Swapping Residues in a Nanobody Against a Glyoxalase-Domain Protein

The target is a glyoxalase/fosfomycin resistance/dioxygenase domain-containing protein from the Terrabacteria group.

Target sequence: MAFRFEAAFVTISAFNLEEITQFYRQFFQQEPIGAKPHSYVEFYVANLCLGIFRPHESSKEEFARVGKNPMSICLEVSDLDEAIARITALGYAPPGGVIHTPHGREVYAYDPEQNRLILHQSWS

Starting nanobody, numbered sequentially rather than by an antibody scheme: QVQLVESGGGLVQAGGSLRLSCVVSGSITDDNVMGWYRQAPGKQRELVAAISMEGNIYYVDSVKGRFTISKDNAKKTVYLQMNSLKPEDTADYFCNLLNVDLPSESVWGQGTQVTVSS

The predicted pose of the binder on its target:
């Protein structure tokens, strides 16, 4: 009677799959994994599986970006300043400054499709 | 082997200006980013500004509008023009060369002291 969840992961869409794949390959320092390299790739960073797909033309309007996206990919990093330097080298310097929180420091960065990355370093 | 040599530090009155230089000896690739960091006594080192080989730039909020990072690829030199200096800018300033693909090969300079008197 009851169903169960068999797996969970996050997907994002990208109309330029090659560009966003190259961005995450260099940012994560990982080669992508994908059964369909022209339409779908995966990255495994820490305990997150991130899928990236190119929408079909018939679904173009469904995945067209409209306004600000409330979702974010939060990445805990060991060195925020190095992460900022790295994403700057990739051409996507954070547009805003460092935000100081009770638990550490963070910055909002954006991937080639304007998905928000929250890069956070804890004080631990 | 890559080495970084900073120069241009010194003592300056508040409101004054200094220009730091960092000369890179050795190979630089398009995958590098050059940065200026600073460390005040008793504090952690912090990023001040970074510039990629393609010219993408980041500044920490406390220096925006006052500091300018630039580079001269022919001279393998990165600069930090520091205007409107404040006592809180007092620190050792370090140049850094980061390789995006090989982060463990990051290189630091020895630093140059900047002291801003009130």

Every structure here, and every gain, loss or lack of change, is computed rather than measured.

Q: The binder's CDR2 residue Tyr58 rests against target Ile84 and Pro94, while its neighbor Ile57 grazes target Thr88 and Ala93. Would Ile57Thr with Tyr58His make the binder better?

A: Probably not; it looks far worse, and the starting sequence remains the working design. The variant cannot be placed reliably on the target. The smaller, more polar histidine may cover the hydrophobic Ile84 and Pro94 poorly, though either swap could be responsible.

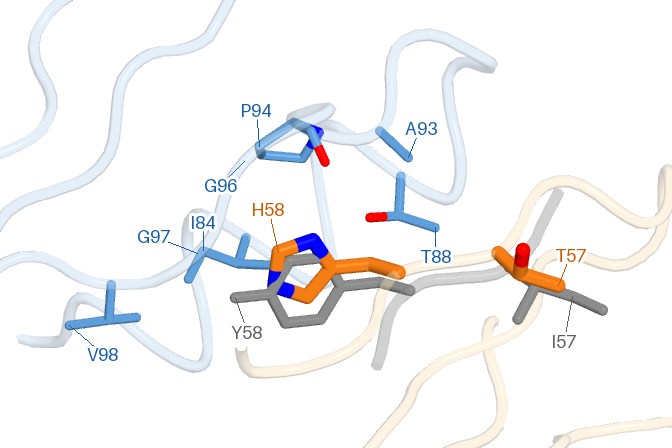
Tyr58His and Ile57Thr, with old side chains gray, new ones orange, and target residues including Ile84, Thr88 and Pro94 blue. Throughout, dashed lines are the polar contacts of just the one model drawn; only those that persist from model to model count as bonds in the text.

Q: Binder Asp31, in CDR1, just brushes target Gln26. After the Asp31Ala swap, does predicted binding go down?

A: No, it stays about level, and the swap is not kept. Alanine makes no lasting contact, which suggests that the aspartate at this edge contributes little.

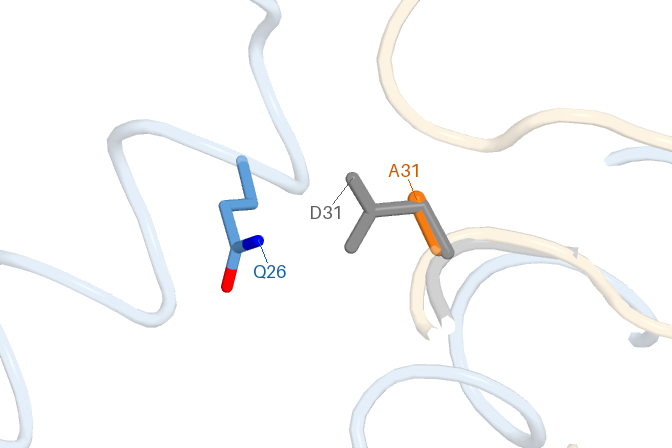
Asp31Ala beside target Gln26.

Q: Neither Asp30 in the binder's CDR1 nor Glu54 in its CDR2 touches the target consistently. Is Asp30Asn with Glu54Gln predicted to strengthen or weaken binding?

A: It is predicted to strengthen it, and both swaps enter the working design. Asn30 still has no regular partner, and Gln54 only skims target Ala89, so contacts explain little. Trading acids for neutral amides might ease repulsion from a target surface bearing Asp81 and Glu82, but neither swap can be credited alone.

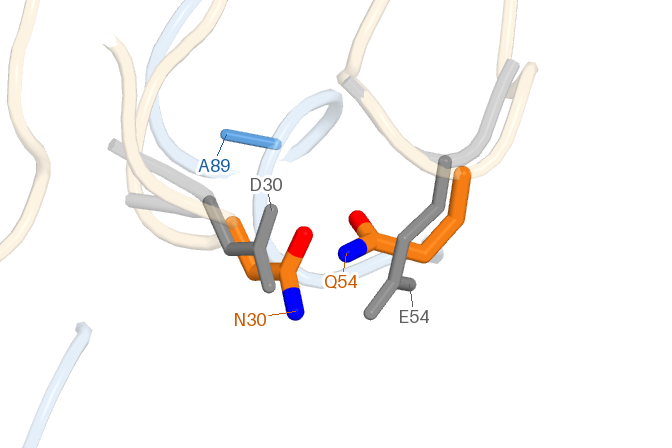
Glu54Gln and Asp30Asn, shown with target Ala89.

Q: Binder Ile57 lightly touches target Thr88 and Ala93, and the ring of binder Tyr58 lies on target Ile84 and Pro94. What's the likely effect of Ile57Val with Tyr58Gly?

A: Likely a large loss in binding, so both are discarded. No dependable bound arrangement emerges. Glycine removes the ring entirely and loosens the backbone, a plausible cause, although the shortening at position 57 may contribute.

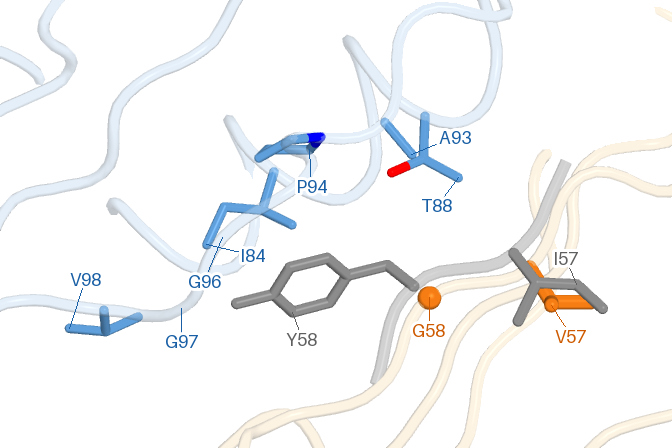
Tyr58Gly and Ile57Val near target Ile84, Thr88, Ala93 and Pro94.

Q: Binder Gln54 skims target Ala89, while binder Tyr58 covers target Ile84 and Pro94. Would Gln54Ala with Tyr58Phe improve the binder?

A: Probably not; it looks unchanged, and the working design stands. Ala54 has no steady contact, but Phe58 covers the same residues as tyrosine. Unless the swaps offset each other, this hydrophobic patch seems to need the aromatic ring more than its hydroxyl.

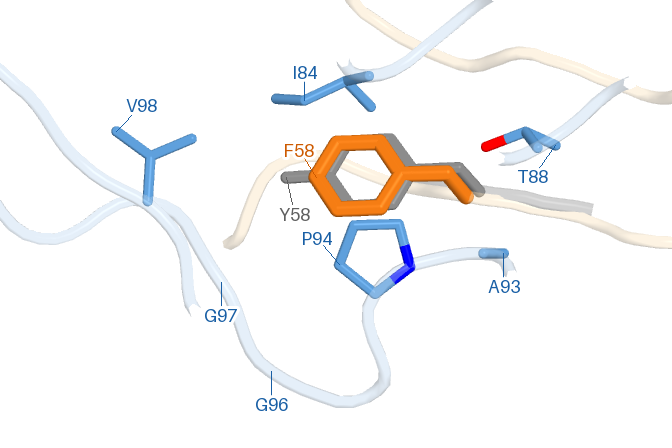
Tyr58Phe with target Ile84, Thr88 and Pro94.

Q: In the binder, CDR2 Ser52 sits against target Ala89. CDR3 Val100 leans on target Arg86 and Leu90 and makes a backbone hydrogen bond to target Gln29. Is Ser52Arg with Val100Leu expected to strengthen or weaken binding?

A: It is expected to weaken it greatly, and the pair is dropped. The model finds no convincing placement. Both swaps enlarge side chains that already meet a target helix, so crowding at either site is a reasonable guess.

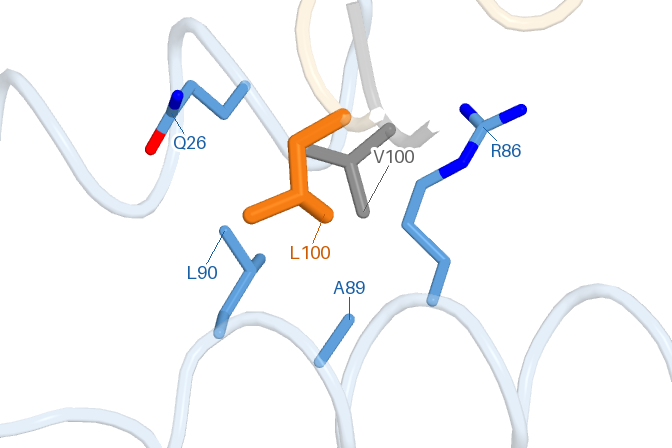
Val100Leu among target Gln26, Arg86, Ala89 and Leu90.

Q: Pro103, in the binder's CDR3, presses against target Gln29 and Arg86. What's the likely effect of Pro103Val?

A: Likely a gain in binding, and Val103 joins the working design. Yet valine only grazes target Gln29, and binder Val100 loses touch with target Leu90, so the contacts do not account for the gain. Proline's ring restricts the backbone, and removing it may let the loop settle more comfortably.

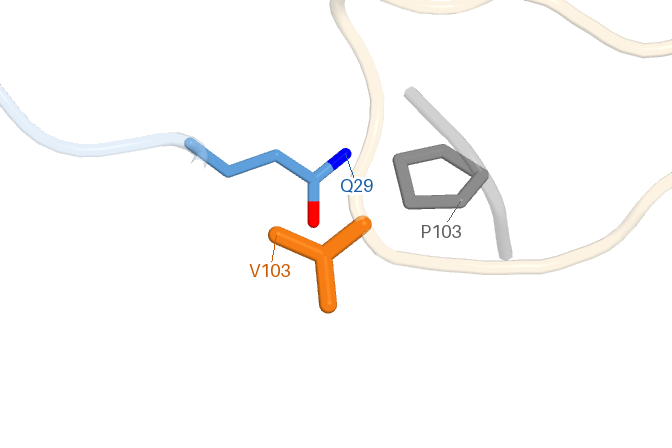
Pro103Val beside target Gln29.

Q: Binder Ser106, farther along CDR3, has no consistent target contact. Would Ser106His make the binder better?

A: Probably not; it looks worse, so serine stays. Histidine lies against target Glu82 and hydrogen-bonds to it. Binder Asn56 gains hydrogen bonds to the target backbone at Gly91 and Ala93, and binder Asp61 reaches target Gly97. However, Asn56 leaves target Thr88, and binder Leu98 leaves target Glu82 and Arg86. The bulkier residue may shift the binder, giving up helix packing worth more than the new bonds.

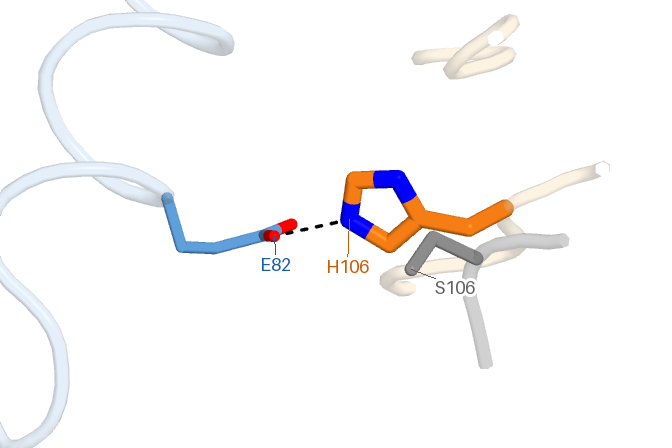
Ser106His beside target Glu82.

Q: Binder Leu102 makes backbone hydrogen bonds to target Gln29 and Arg86, whereas binder Ser106 has no regular partner. After Leu102Asp with Ser106His, does predicted binding go down?

A: Yes, it falls sharply, and neither swap is kept. Asp102 merely brushes target Gln29, with those bonds gone, and His106 rests on target Glu82. Binder Val100 regains target Leu90, but binder Asn56 and Leu98 lose target Thr88 and Arg86, respectively. The drop exceeds that of Ser106His alone, suggesting that in this combination aspartate further unsettles the loop.

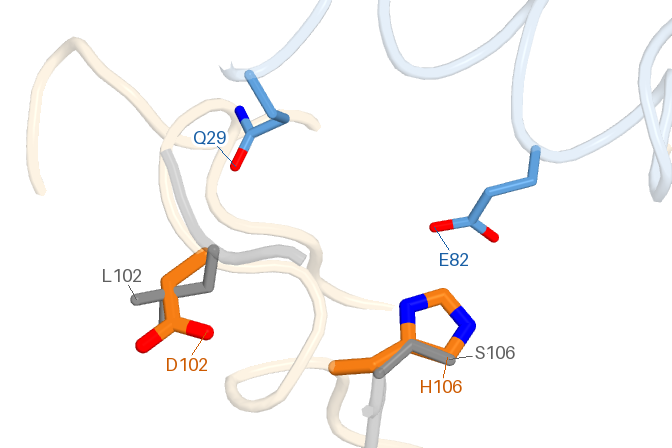
Leu102Asp and Ser106His with target Gln29 and Glu82.

Q: Binder Ser52 meets target Ala89, and binder Leu98, in CDR3, lies along target Glu82 and Arg86. Is Ser52Leu with Leu98Ile predicted to strengthen or weaken binding?

A: It is predicted to weaken it severely, leaving the working design unchanged. There is no trustworthy complex to inspect. Leucine may be too large for position 52, as arginine may be, or isoleucine's branch near the backbone may fit the helix badly.

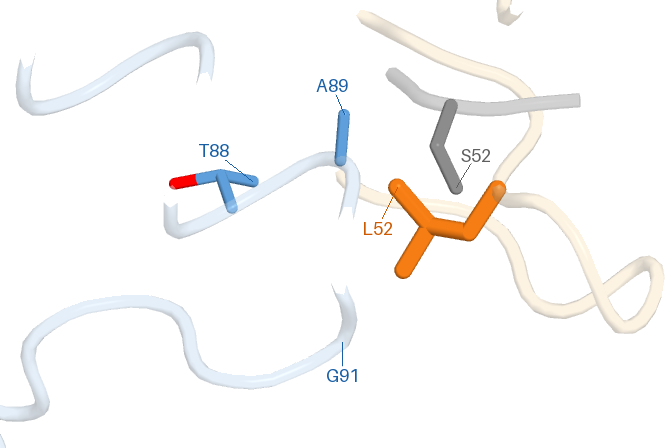
Ser52Leu near target Thr88, Ala89 and Gly91.

Q: Binder Tyr58 now contacts target Ile84, Thr88 and Pro94, while binder Val100 meets target Arg86 through packing and a backbone hydrogen bond. What's the likely effect of Tyr58Pro with Val100Ile?

A: Likely a large loss in binding, and both are set aside. The binder's position again becomes uncertain. Proline removes the aromatic surface and may distort the strand, while isoleucine adds bulk against the helix; this step cannot separate those effects.

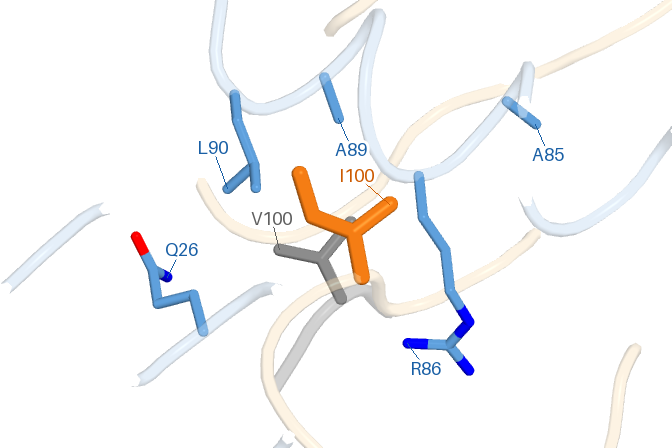
Val100Ile among target Gln26, Ala85, Arg86, Ala89 and Leu90.

Q: Glu105, in the binder's CDR3, makes no lasting contact with the target. Would Glu105Lys make the binder better?

A: Probably not; it looks unchanged, and glutamate stays. Lysine finds no partner either. Even a charge reversal seems to matter little here, so making the binder more positive is no general recipe.

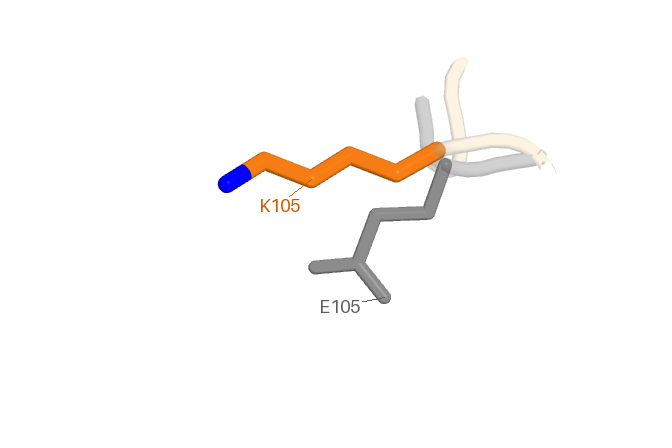
Glu105Lys, with no target residue near enough to draw.

Q: Binder Leu102 forms backbone hydrogen bonds to target Gln29 and Arg86, and binder Val103 grazes that same Gln29. After Leu102Asp with Val103His, does predicted binding go down?

A: No, it goes up instead, and both swaps enter the working design. Asp102 retains the backbone bond to target Arg86, His103 settles against target Gln29 and Arg86, and binder Asn99 adds a backbone bond to that arginine. Histidine's flat, polar ring may suit these long polar side chains. Neither swap is isolated, but Leu102Asp appears in both a loss and a gain, so its companions seem to matter.

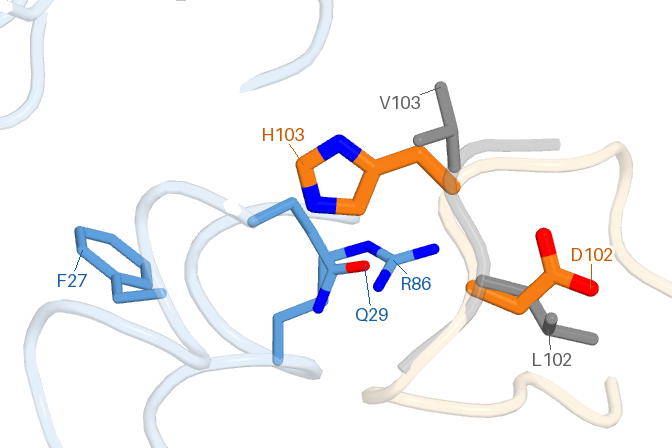
Val103His and Leu102Asp with target Phe27, Gln29 and Arg86.

Q: Binder His103 lies against target Gln29 and Arg86, while binder Ser106 has no steady contact. Is His103Pro with Ser106His predicted to strengthen or weaken binding?

A: Neither; predicted binding stays about the same, and the pair is not adopted. Pro103 contacts target Gln29, and His106 skims target Glu82. Binder Val33 loses target Ala85, and target Arg86 loses both the packing of binder Val100 and the backbone bond from binder Asp102. A new salt bridge between binder Asp101 and target Arg25 may compensate.

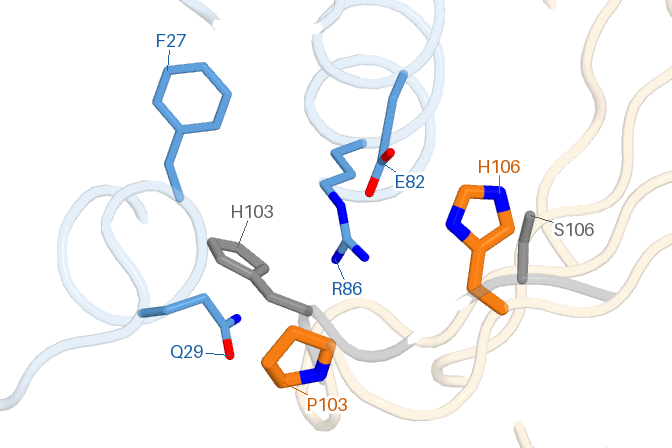
His103Pro and Ser106His with target Phe27, Gln29, Glu82 and Arg86.

Q: The working design still has His103 against target Gln29 and Arg86. What's the likely effect of His103Pro alone?

A: Likely a large loss in binding, so histidine stays. Proline only brushes target Glu82 and Arg86, and binder Asn99 and Asp102 both lose their backbone bonds to that arginine. Proline may bend the loop out of register. In the preceding step, the surviving Asn99 bond and the extra salt bridge perhaps cushion this effect.

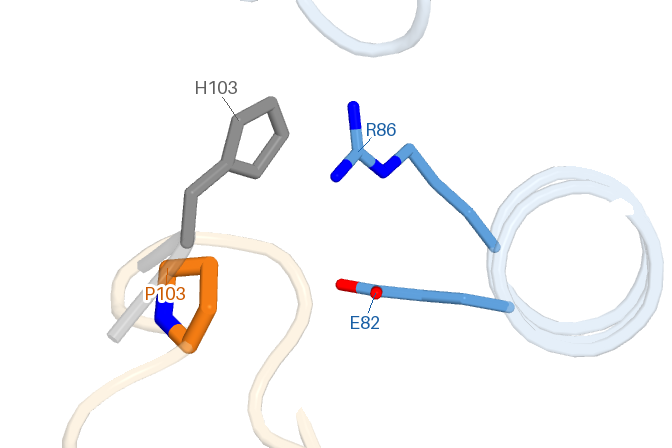
His103Pro near target Glu82 and Arg86.

Q: Asn56, in the binder's CDR2, nestles against target Thr88 and Gly91. Would Asn56Arg improve the binder?

A: Probably not; it looks worse and is not kept. Arginine preserves those contacts and hydrogen-bonds to the backbone of target Ala89, while binder His103 gains a backbone bond to target Gln29. But binder Val33 leaves target Ala85, and binder Val100 and Asp102 lose their hold on target Arg86. Accommodating the long side chain may pull other loops off the helix.

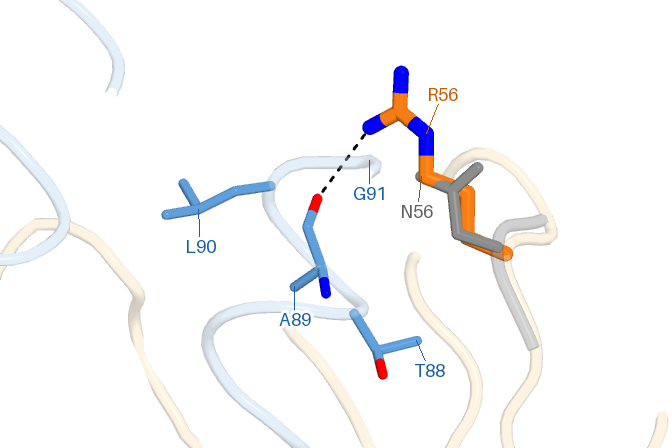
Asn56Arg beside target Thr88, Ala89, Leu90 and Gly91.

Q: Binder Asn32, in CDR1, has no regular partner, while binder His103 meets target Gln29 and Arg86. After Asn32Asp with His103Pro, does predicted binding go down?

A: Yes, it goes down, and the working design stands. Asp32 finds no partner, and Pro103 keeps only target Gln29. The backbone bonds from binder Asn99 and Asp102 to target Arg86 vanish, as with proline alone, which probably underlies the loss.

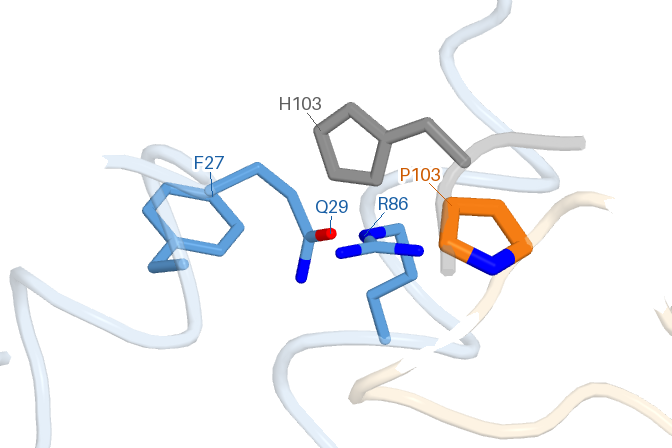
His103Pro with target Phe27, Gln29 and Arg86.

Q: Neither Asn32 nor Ser106 of the binder touches the target steadily. Is Asn32Asp with Ser106His predicted to strengthen or weaken binding?

A: It is predicted to weaken it greatly, and both are dropped. Asp32 makes no lasting contact, and His106 grazes target Glu82. Target Arg86 loses the packing of binder Leu98 and the backbone bond from binder Asn99, while binder Asp101 loses its hydrogen bond to target Gln26. Either swap might be disturbing CDR3 indirectly.

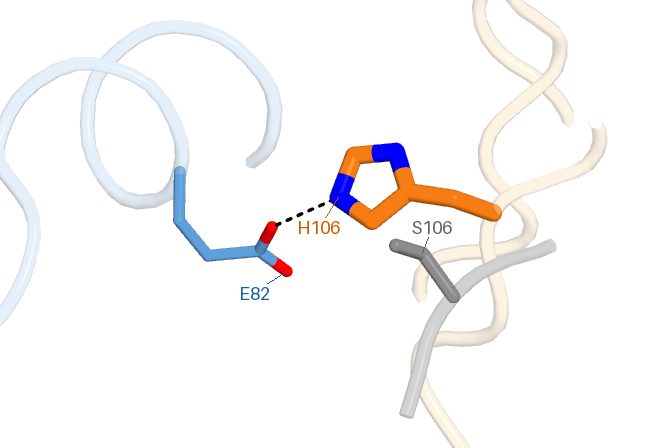
Ser106His next to target Glu82.

The best design overall carries Asp30Asn, Glu54Gln, Leu102Asp and Pro103His, the last reached by way of valine. It is predicted to bind far better than the start, with moderate confidence in its modelled interface.

Final sequence: QVQLVESGGGLVQAGGSLRLSCVVSGSITNDNVMGWYRQAPGKQRELVAAISMQGNIYYVDSVKGRFTISKDNAKKTVYLQMNSLKPEDTADYFCNLLNVDDHSESVWGQGTQVTVSS

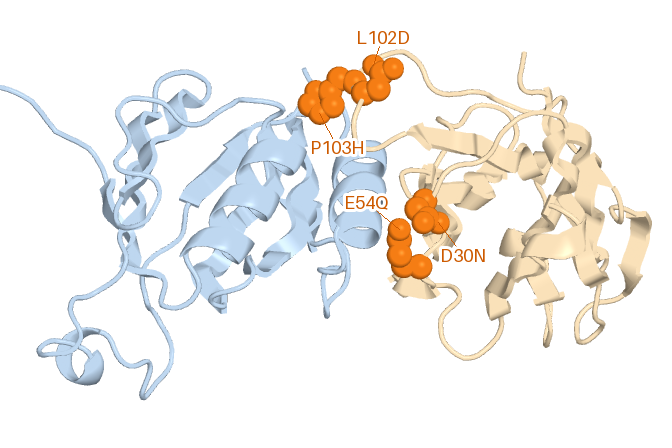
The whole final complex, with the target pale blue, the binder pale orange and side chains that differ from the start as orange spheres.

The predictions favor a binder that fits closely along the target helix from Asp81 to Leu90. Binder Val33, Leu47, Ala50 and Ser52 supply small or hydrophobic side chains there, and Asn56 suits the helix's end better than arginine. Binder position 58 appears to need tyrosine or phenylalanine over target Ile84 and Pro94. Replacing that ring with other residues, or enlarging positions 52 and 100, looks risky, though the evidence comes entirely from paired swaps.

In CDR3, the predictions favor gathering Leu98, Val100 and His103 around target Arg86, supported by backbone bonds from Asn99 and Asp102, with binder Asp101 reaching target Gln26. Neutral amides at binder positions 30 and 54 are favored as a pair. Proline at 103 and histidine at 106 are generally best avoided, although together they come out level. Above all, the predictions favor preserving the fit around target Arg86 over collecting extra hydrogen bonds elsewhere.